# Nanobody substitutions against a Rhodococcus SHOCT domain-containing protein

Target, a SHOCT domain-containing protein from Rhodococcus: MSTVRATPDNEIAARLAAEFEGHIPKYRIEAVIAGCFADLRGIPAPDLPELGERLARQRLLDLIVRGQDMAIRAREAQLAAQHATDQYIRQVTGGSADDQIADAKALHESGAITAAEFEQLEARALEQKTLRRGEIPSR

Starting nanobody, numbered sequentially: QVQLVESGGALVQPGGSLRLSCAASGFNTGNSIFRWYRQAPGKEREWVAGMIYGVGFTSYEDSVKGRFTISRDDARNTVYLQMNSLKPEDTAVYYCNVPDEEDYWGQGTQVTVSS

Predicted starting complex, target first:
């Protein structure tokens, strides 16, 4: 095992750990660095450690952006699932359409669902109200 | 899974120009390194050019430096090799490559430089 590779990795890891403190744990930074140098195999470059650090920084920034997108989507999914559970319980226990619409409105106002999703939930609640009364839905 | 398809190989006269394309699909996170290799008859495959998209790095084998240019079109997910001032010794099958645990390779495209 070459000691030259370990020395540049240590300095790079320290710089990136300081730069990304609070965003990405050090073990992930070390894994990203290792992957970068494995991917750079066979590319003649006079300053391979500097190039590897630039590539690692790019990948770490991409991880932050994707992590933020995933967290937003996970929050939205969690809130939608919670609301779907509440909506199901109301349907089974006879909960009112007004209660369902109020719940959907709160989710929309909080940003957990889109305007289109709110309109869909509102329409569904009103449809269930019509079916419960025994009326044949128009069209 | 990354799939690579080269095109643009042709028969050209010495001094001519040719542009090779490598259409790529199925990228994973972090696939930003692209390389061109070539293999002449009876020789081992050799590296020609490489780039790291987003970092602004390109590198070339000495015998093609100044004549060949690697570039990428983000919208088409395509990597190019512009080859100018072609010489008979540039005759080879050209391959594009994306490094991963096991490298991805295209099928190759034939470039022939002959009068």
């Amino acid at each position: 095992m070459s000691t030259v590779r370990a020395t540049p990795d240590n300095e790079i890891a320290a710089r990136l750990a300081a730069e990304f403190e609070g965003h990405i744990p050090k073990y992930r930074i070390e894994a990203v660095i290792a992957g970068c140098f494995a991917d750079l195999r066979g590319i003649p470059a006079p300053d391979l450690p500097e190039l590897g650090e630039r590539l690692a920084r790019q990948r770490l920034l991409d991880l932050i952006v994707r992590g933020q997108d995933m967290a937003i989507r996970a929050r939205e999914a969690q809130l939608a699932a919670q609301h779907a559970t509440d909506q199901y319980i109301r349907q089974v226990t006879g909960g009112s359409a007004d209660d369902q619409i109020a719940d959907a409105k709160a989710l929309h106002e909080s940003g957990a669902i889109t305007a289109a999703e709110f309109e869909q939930l509102e329409a569904r609640a009103l449809e269930q109200k019509t079916l419960r009364r025994g009326e044949i839905p128009s069209r | 899974q990354v799939q690579l398809v080269e095109s643009g190989g042709a028969l050209v006269q010495p001094g001519g120009s040719l542009r090779l394309s490598c259409a790529a699909s199925g990228f994973n996170t972090g696939n930003s390194i692209f390389r061109w290799y070539r293999q002449a008859p009876g020789k081992e495959r050799e590296w020609v050019a490489g780039m790291i998209y987003g970092v602004g790095f390109t590198s070339y084998e000495d015998s093609v430096k100044g004549r060949f240019t690697i570039s990428r079109d983000d919208a088409r997910n395509t990597v190019y090799l512009q080859m100018n001032s072609l010489k008979p010794e540039d005759t080879a099958v050209y391959y594009c490559n994306v490094p991963d645990e096991e490298d991805y390779w295209g099928q190759g495209t034939q470039v022939t430089v002959s009068s």

All structures are computed, and every binding outcome is predicted from a modelled interface rather than measured.

## CDR3 and CDR1 against the target helices

Round 1 introduces P99R in the nanobody's CDR3, and the modelled interface improves. The starting design has no reliable placement, whereas Arg99 now lies against target Asp39 and forms a salt bridge with it. A long, positive side chain plausibly suits this acidic site. The variant becomes the working design.

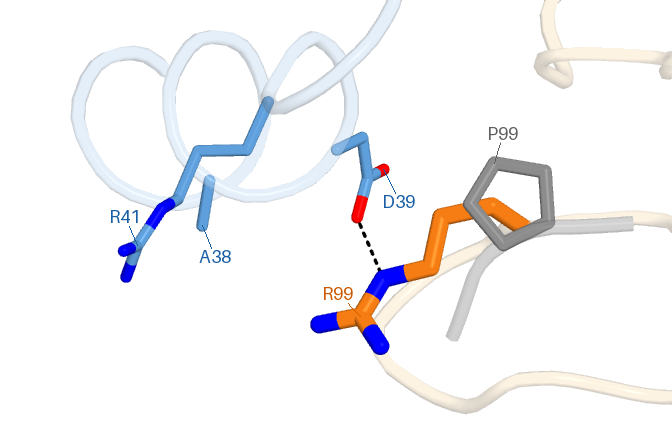
P99R near target Ala38, Asp39 and Arg41, with the old side chain gray, the new one orange and target residues blue. These views use one predicted model apiece and draw its polar contacts as dashes; only those that persist from model to model count as bonds in the text.

In round 2, N31I in CDR1 is predicted to weaken binding. Asn31 makes a backbone hydrogen bond to target Arg59 and also hydrogen-bonds to target Asp62. The variant cannot be placed confidently, perhaps because isoleucine offers the carboxylate no polar partner.

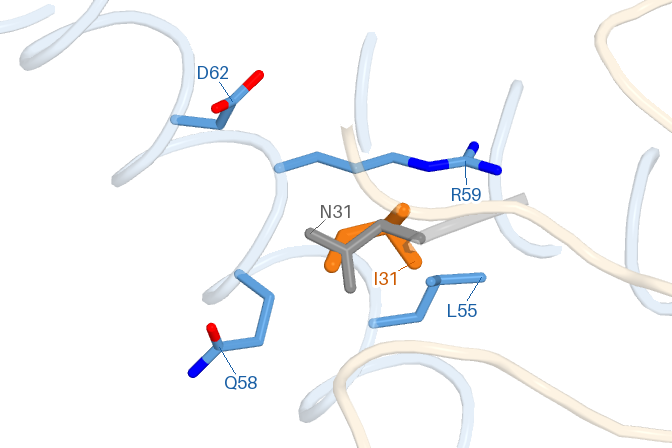
N31I beside target Leu55, Gln58, Arg59 and Asp62.

Round 3 combines N31Y+I33K+G50F, for a large predicted loss. Besides replacing Asn31, it puts a charge where Ile33 meets target Asp39 and Leu40, and a ring where CDR2's Gly50 grazes target Ile43. No dependable complex emerges, and the three effects cannot be separated.

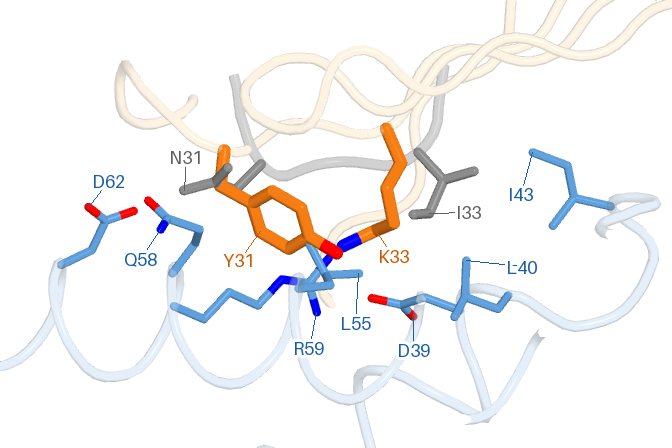
I33K and N31Y laid onto the earlier pose, near target Asp39, Leu40, Arg59 and Asp62.

## Around the target's Ile43 loop

Round 4 tests S59Y in CDR2, which is computed to be unfavorable. Ser59 hydrogen-bonds to the backbone of target Pro44. Tyrosine carries its hydroxyl much farther out and may not fit that geometry, although the variant's position is too uncertain to tell.

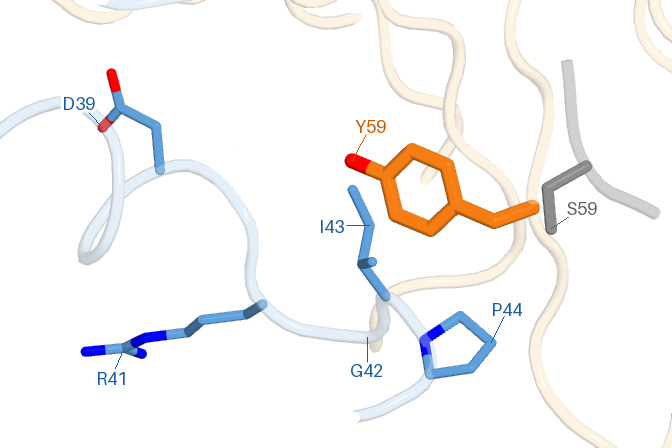
S59Y near target Arg41, Ile43 and Pro44.

With R35K+F57D+S59G in round 5, the modelled interface deteriorates sharply. In the working design, CDR1's Arg35 bonds to the backbone of target Asp39, while CDR2's Phe57 rests on target Ile43, Ala45 and Leu51. The variant finds no convincing pose. A charge on that nonpolar patch could be responsible, as could losing the arginine or the Ser59 hydroxyl.

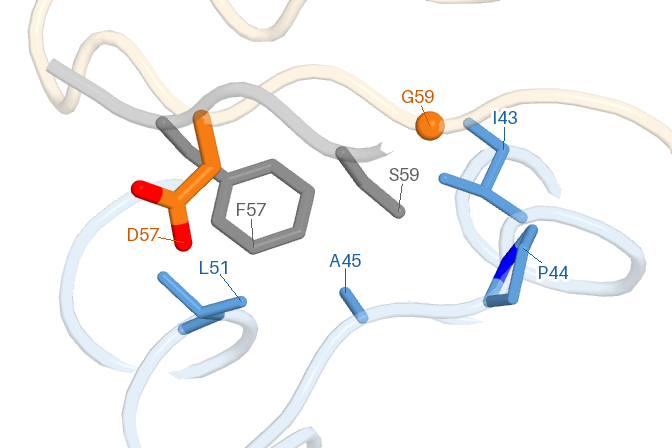
F57D and S59G beside target Ile43, Pro44, Ala45 and Leu51.

The round 6 variant, S59I, is predicted to bind more weakly. Its placement is unresolved, and isoleucine has no hydroxyl for target Pro44. Together with round 4, this suggests that bulky side chains suit binder position 59 poorly.

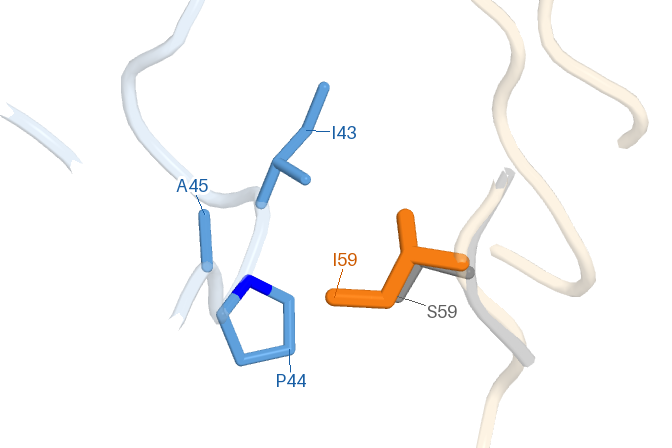
S59I near target Ile43, Pro44 and Ala45.

## The surface around target Asp39 and Leu40

Round 7 makes R99F, a predicted loss. Phenylalanine retains bulk but cannot reproduce the salt bridge to target Asp39, and the variant lacks a trustworthy pose. Size alone appears insufficient here.

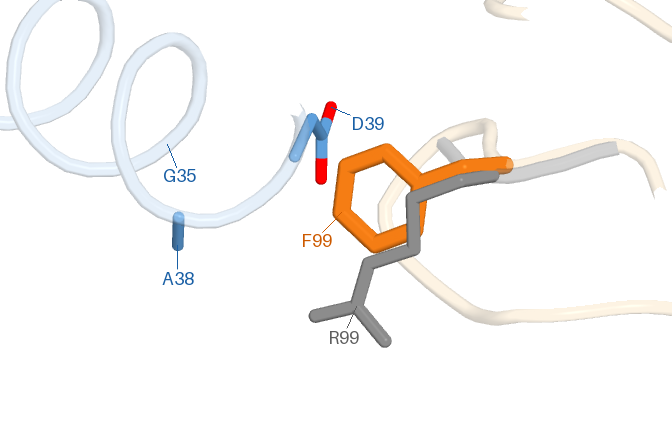
R99F laid onto the earlier pose, with target Gly35, Ala38 and Asp39.

Round 8 makes I33V in CDR1, a large predicted gain. Valine, one carbon smaller, keeps the contacts with target Asp39 and Leu40 and adds target Ile43. The binder's Arg35 and framework Trp47 also reach Ile43, suggesting that the shorter side chain lets the surfaces settle closer together. I33V joins P99R in the working design.

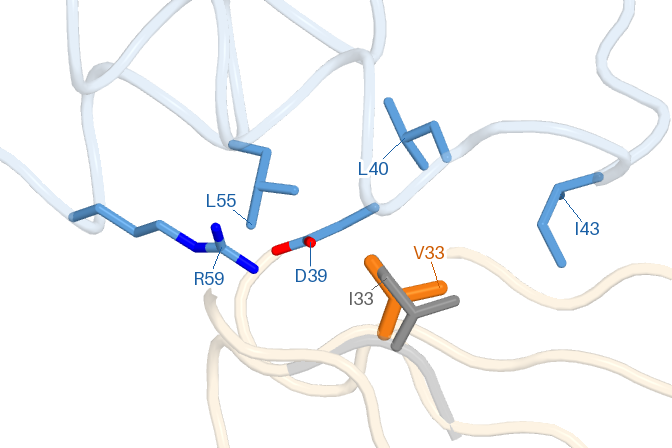
I33V among target Asp39, Leu40, Ile43 and Leu55.

## The CDRs across the helices and loop

Round 9 repeats N31I on this background, and binding is predicted to weaken greatly. Ile31 keeps the backbone bond to target Arg59 and nestles against target Leu55, Gln58 and Arg59, but forfeits the Asp62 hydrogen bond. Binder Ile52 gains target Leu40 as Val33 loses it, Trp47 leaves target Ile43, and CDR3's Asp100 loses its salt bridge to target Arg59. The added nonpolar contact apparently cannot compensate.

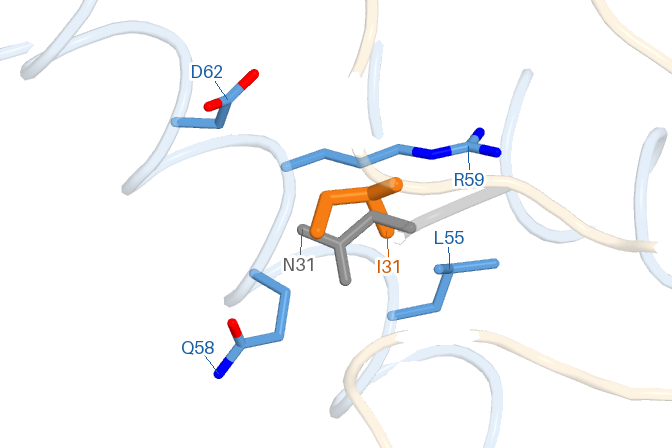
N31I with target Leu55, Gln58, Arg59 and Asp62.

In round 10, F57Y leaves predicted binding essentially unchanged. The ring still covers target Ile43 and Leu51, loses Ala45, and gains a hydrogen bond to the target Pro44 backbone. Meanwhile, binder Ser59 loses its own bond to Pro44, and Trp47 leaves Ile43. The exchange looks roughly even, and the working design stays as it is.

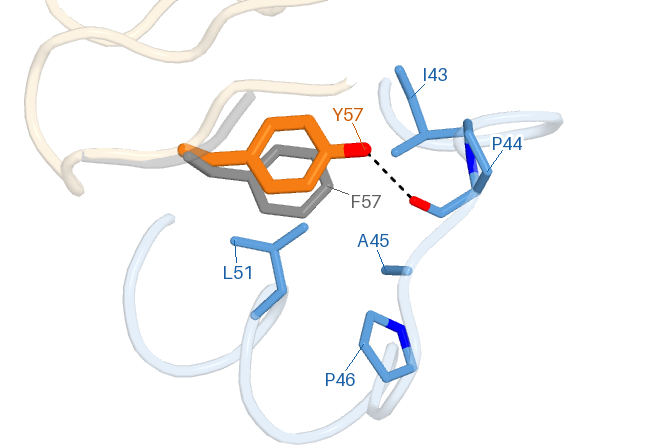
F57Y beside target Ile43, Pro44, Ala45 and Leu51.

Round 11 brings N31Y+V33H+R99N, computed to be strongly unfavorable. Rings replace both the hydrogen-bonding Asn31 and the compact Val33, while a short amide replaces the arginine against target Asp39. The variant has no credible placement, and no single substitution can be blamed.

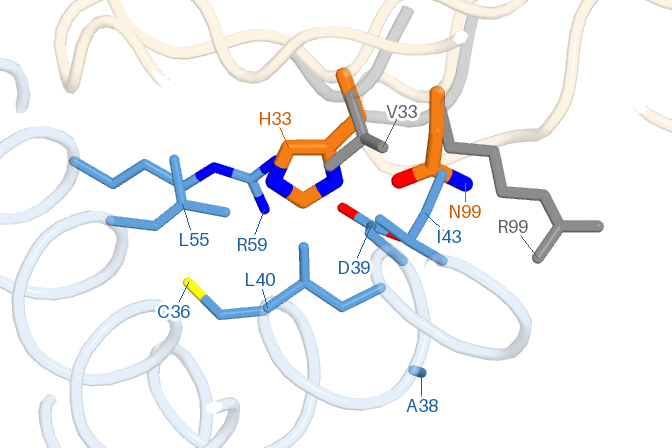
V33H and R99N laid onto the earlier pose, near target Asp39, Leu40 and Ile43.

R99Q, in round 12, produces a large predicted loss. The nanobody adopts a different pose, with Gln99 only brushing target Asp69 and Met70. In the current working design, Arg99 lies against target Asp39 without a salt bridge and near the like-charged target Arg41. Its value may therefore involve reach and shape as well as charge.

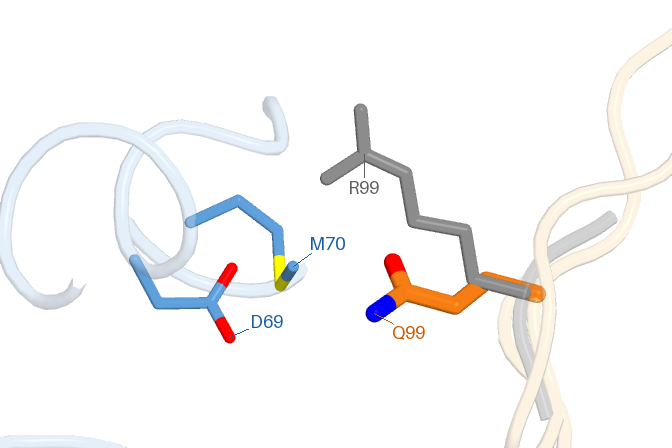
R99Q with the old binder laid onto the new pose, near target Asp69 and Met70.

Round 13 introduces V33Q, and the modelled interface deteriorates markedly. Valine's fit among target Asp39, Leu40 and Ile43 gives way to an undetermined pose. Glutamine is probably too long and polar for a site where even isoleucine fares much worse than valine.

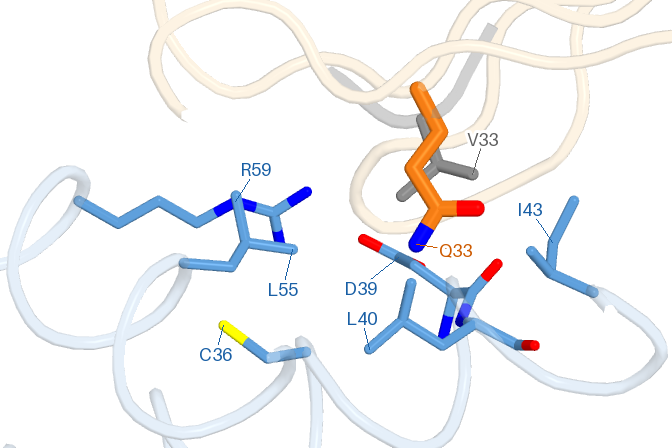
V33Q laid onto the earlier pose, among target Asp39, Leu40 and Ile43.

The round 14 substitution, N31D, is predicted to weaken binding. Asp31 touches target Arg59 and preserves the backbone bond, but the hydrogen bond to target Asp62 gives way to two neighbouring negative charges. Binder Asp100 also loses its salt bridge, and Trp47 its contact with target Ile43. Since the side-chain shape hardly changes, repulsion and the missing amide donor are likely causes.

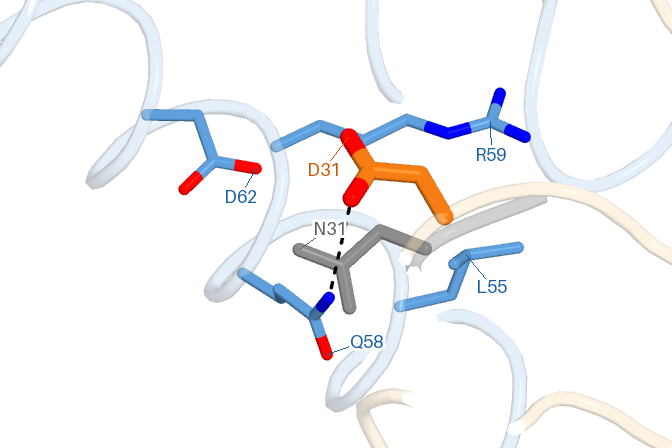
N31D beside target Gln58, Arg59 and Asp62.

Round 15 places S32D in CDR1, and the variant is predicted to bind far more weakly. Ser32 only skims target Arg59, whereas Asp32 forms a salt bridge with it, and binder Ile52 gains target Leu40. However, Asn31 loses its backbone bond to Arg59, and Val33 parts from target Leu40 and Ile43. The new ion pair seems to displace more valuable neighbouring contacts.

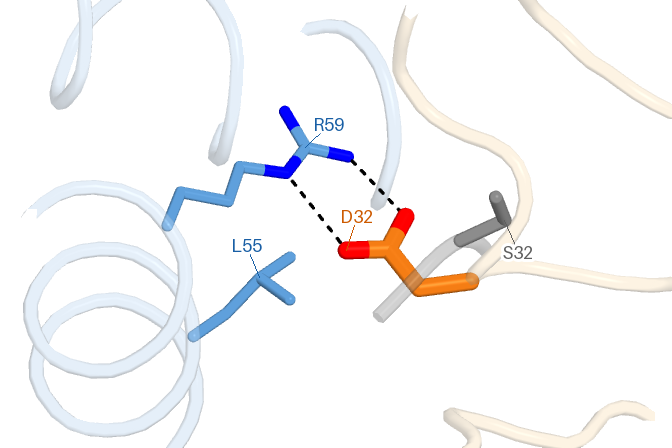
S32D near target Leu55 and Arg59.

Round 16 combines Y53W+F57Y+D103E, which is predicted to strengthen binding. Tyr57 repeats the exchange of round 10, taking over the bond to target Pro44 from Ser59 while Trp47 leaves target Ile43. Binder positions 53 (CDR2) and 103 (CDR3) make no persistent target contact before or after. Since F57Y alone is neutral, the contacts do not explain the gain. All three substitutions enter the working design.

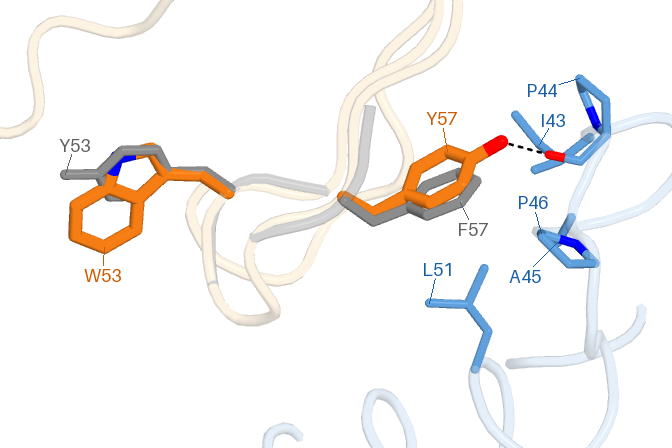
F57Y and Y53W, with target Ile43, Pro44, Ala45 and Leu51.

Round 17 combines G54Y+V55G+R99Y, computed to be highly unfavorable. In CDR2, Gly54 lightly touches target Gln58, and Val55 leans on target Arg54 and makes a backbone hydrogen bond to it. The variant has no reliable pose. Added bulk at 54, lost packing at 55 and removal of the Arg99 salt bridge to target Asp39, present again in this working design, could each contribute.

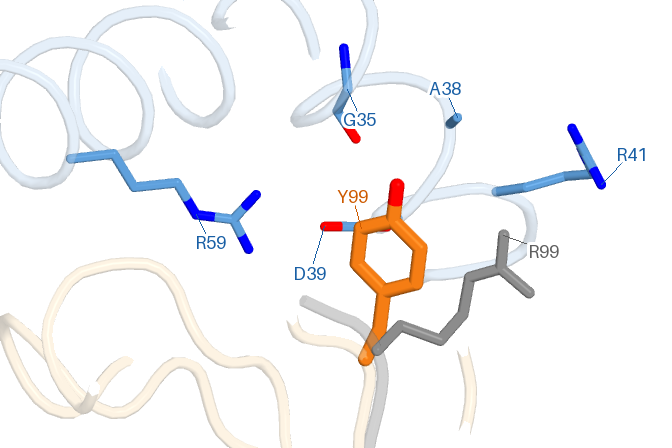
R99Y laid onto the earlier pose, near target Asp39, Arg41 and Arg59.

## The whole interface

The best design, from round 16, carries I33V+Y53W+F57Y+P99R+D103E. Its interface is modelled with confidence, and it is predicted to bind far more tightly than the start.

Final sequence: QVQLVESGGALVQPGGSLRLSCAASGFNTGNSVFRWYRQAPGKEREWVAGMIWGVGYTSYEDSVKGRFTISRDDARNTVYLQMNSLKPEDTAVYYCNVRDEEEYWGQGTQVTVSS

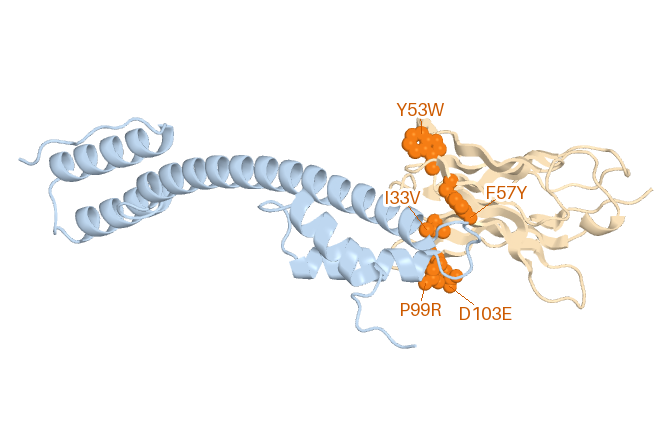
The final complex, with the target pale blue, the binder pale orange and side chains that differ from the start as orange spheres.

The predictions most clearly favor arginine at binder position 99, against target Asp39, and a small, nonpolar valine at 33, among target Asp39, Leu40 and Ile43. At 31 they favor asparagine, a neutral hydrogen-bond donor for target Asp62. Either phenylalanine or tyrosine at 57 covers target Ile43 and Leu51, with Ser59 or Tyr57 bonding to the target Pro44 backbone.

Other binder contacts complete the modelled interface, though none is tested alone. Arg35 and Glu101 hydrogen-bond to target Asp39, and Asp100 pairs with target Arg59. Nonpolar Trp47 meets target Pro44, Ile52 meets target Leu51 and Leu55, and Val55 meets target Arg54.

The predictions disfavor longer side chains at binder position 33, bulk at 59, isoleucine at 31, aspartate at 31 or 32, and replacement of Arg99. They also weigh against adding a salt bridge or nonpolar contact at the expense of CDR1's existing hydrogen bonds and packing.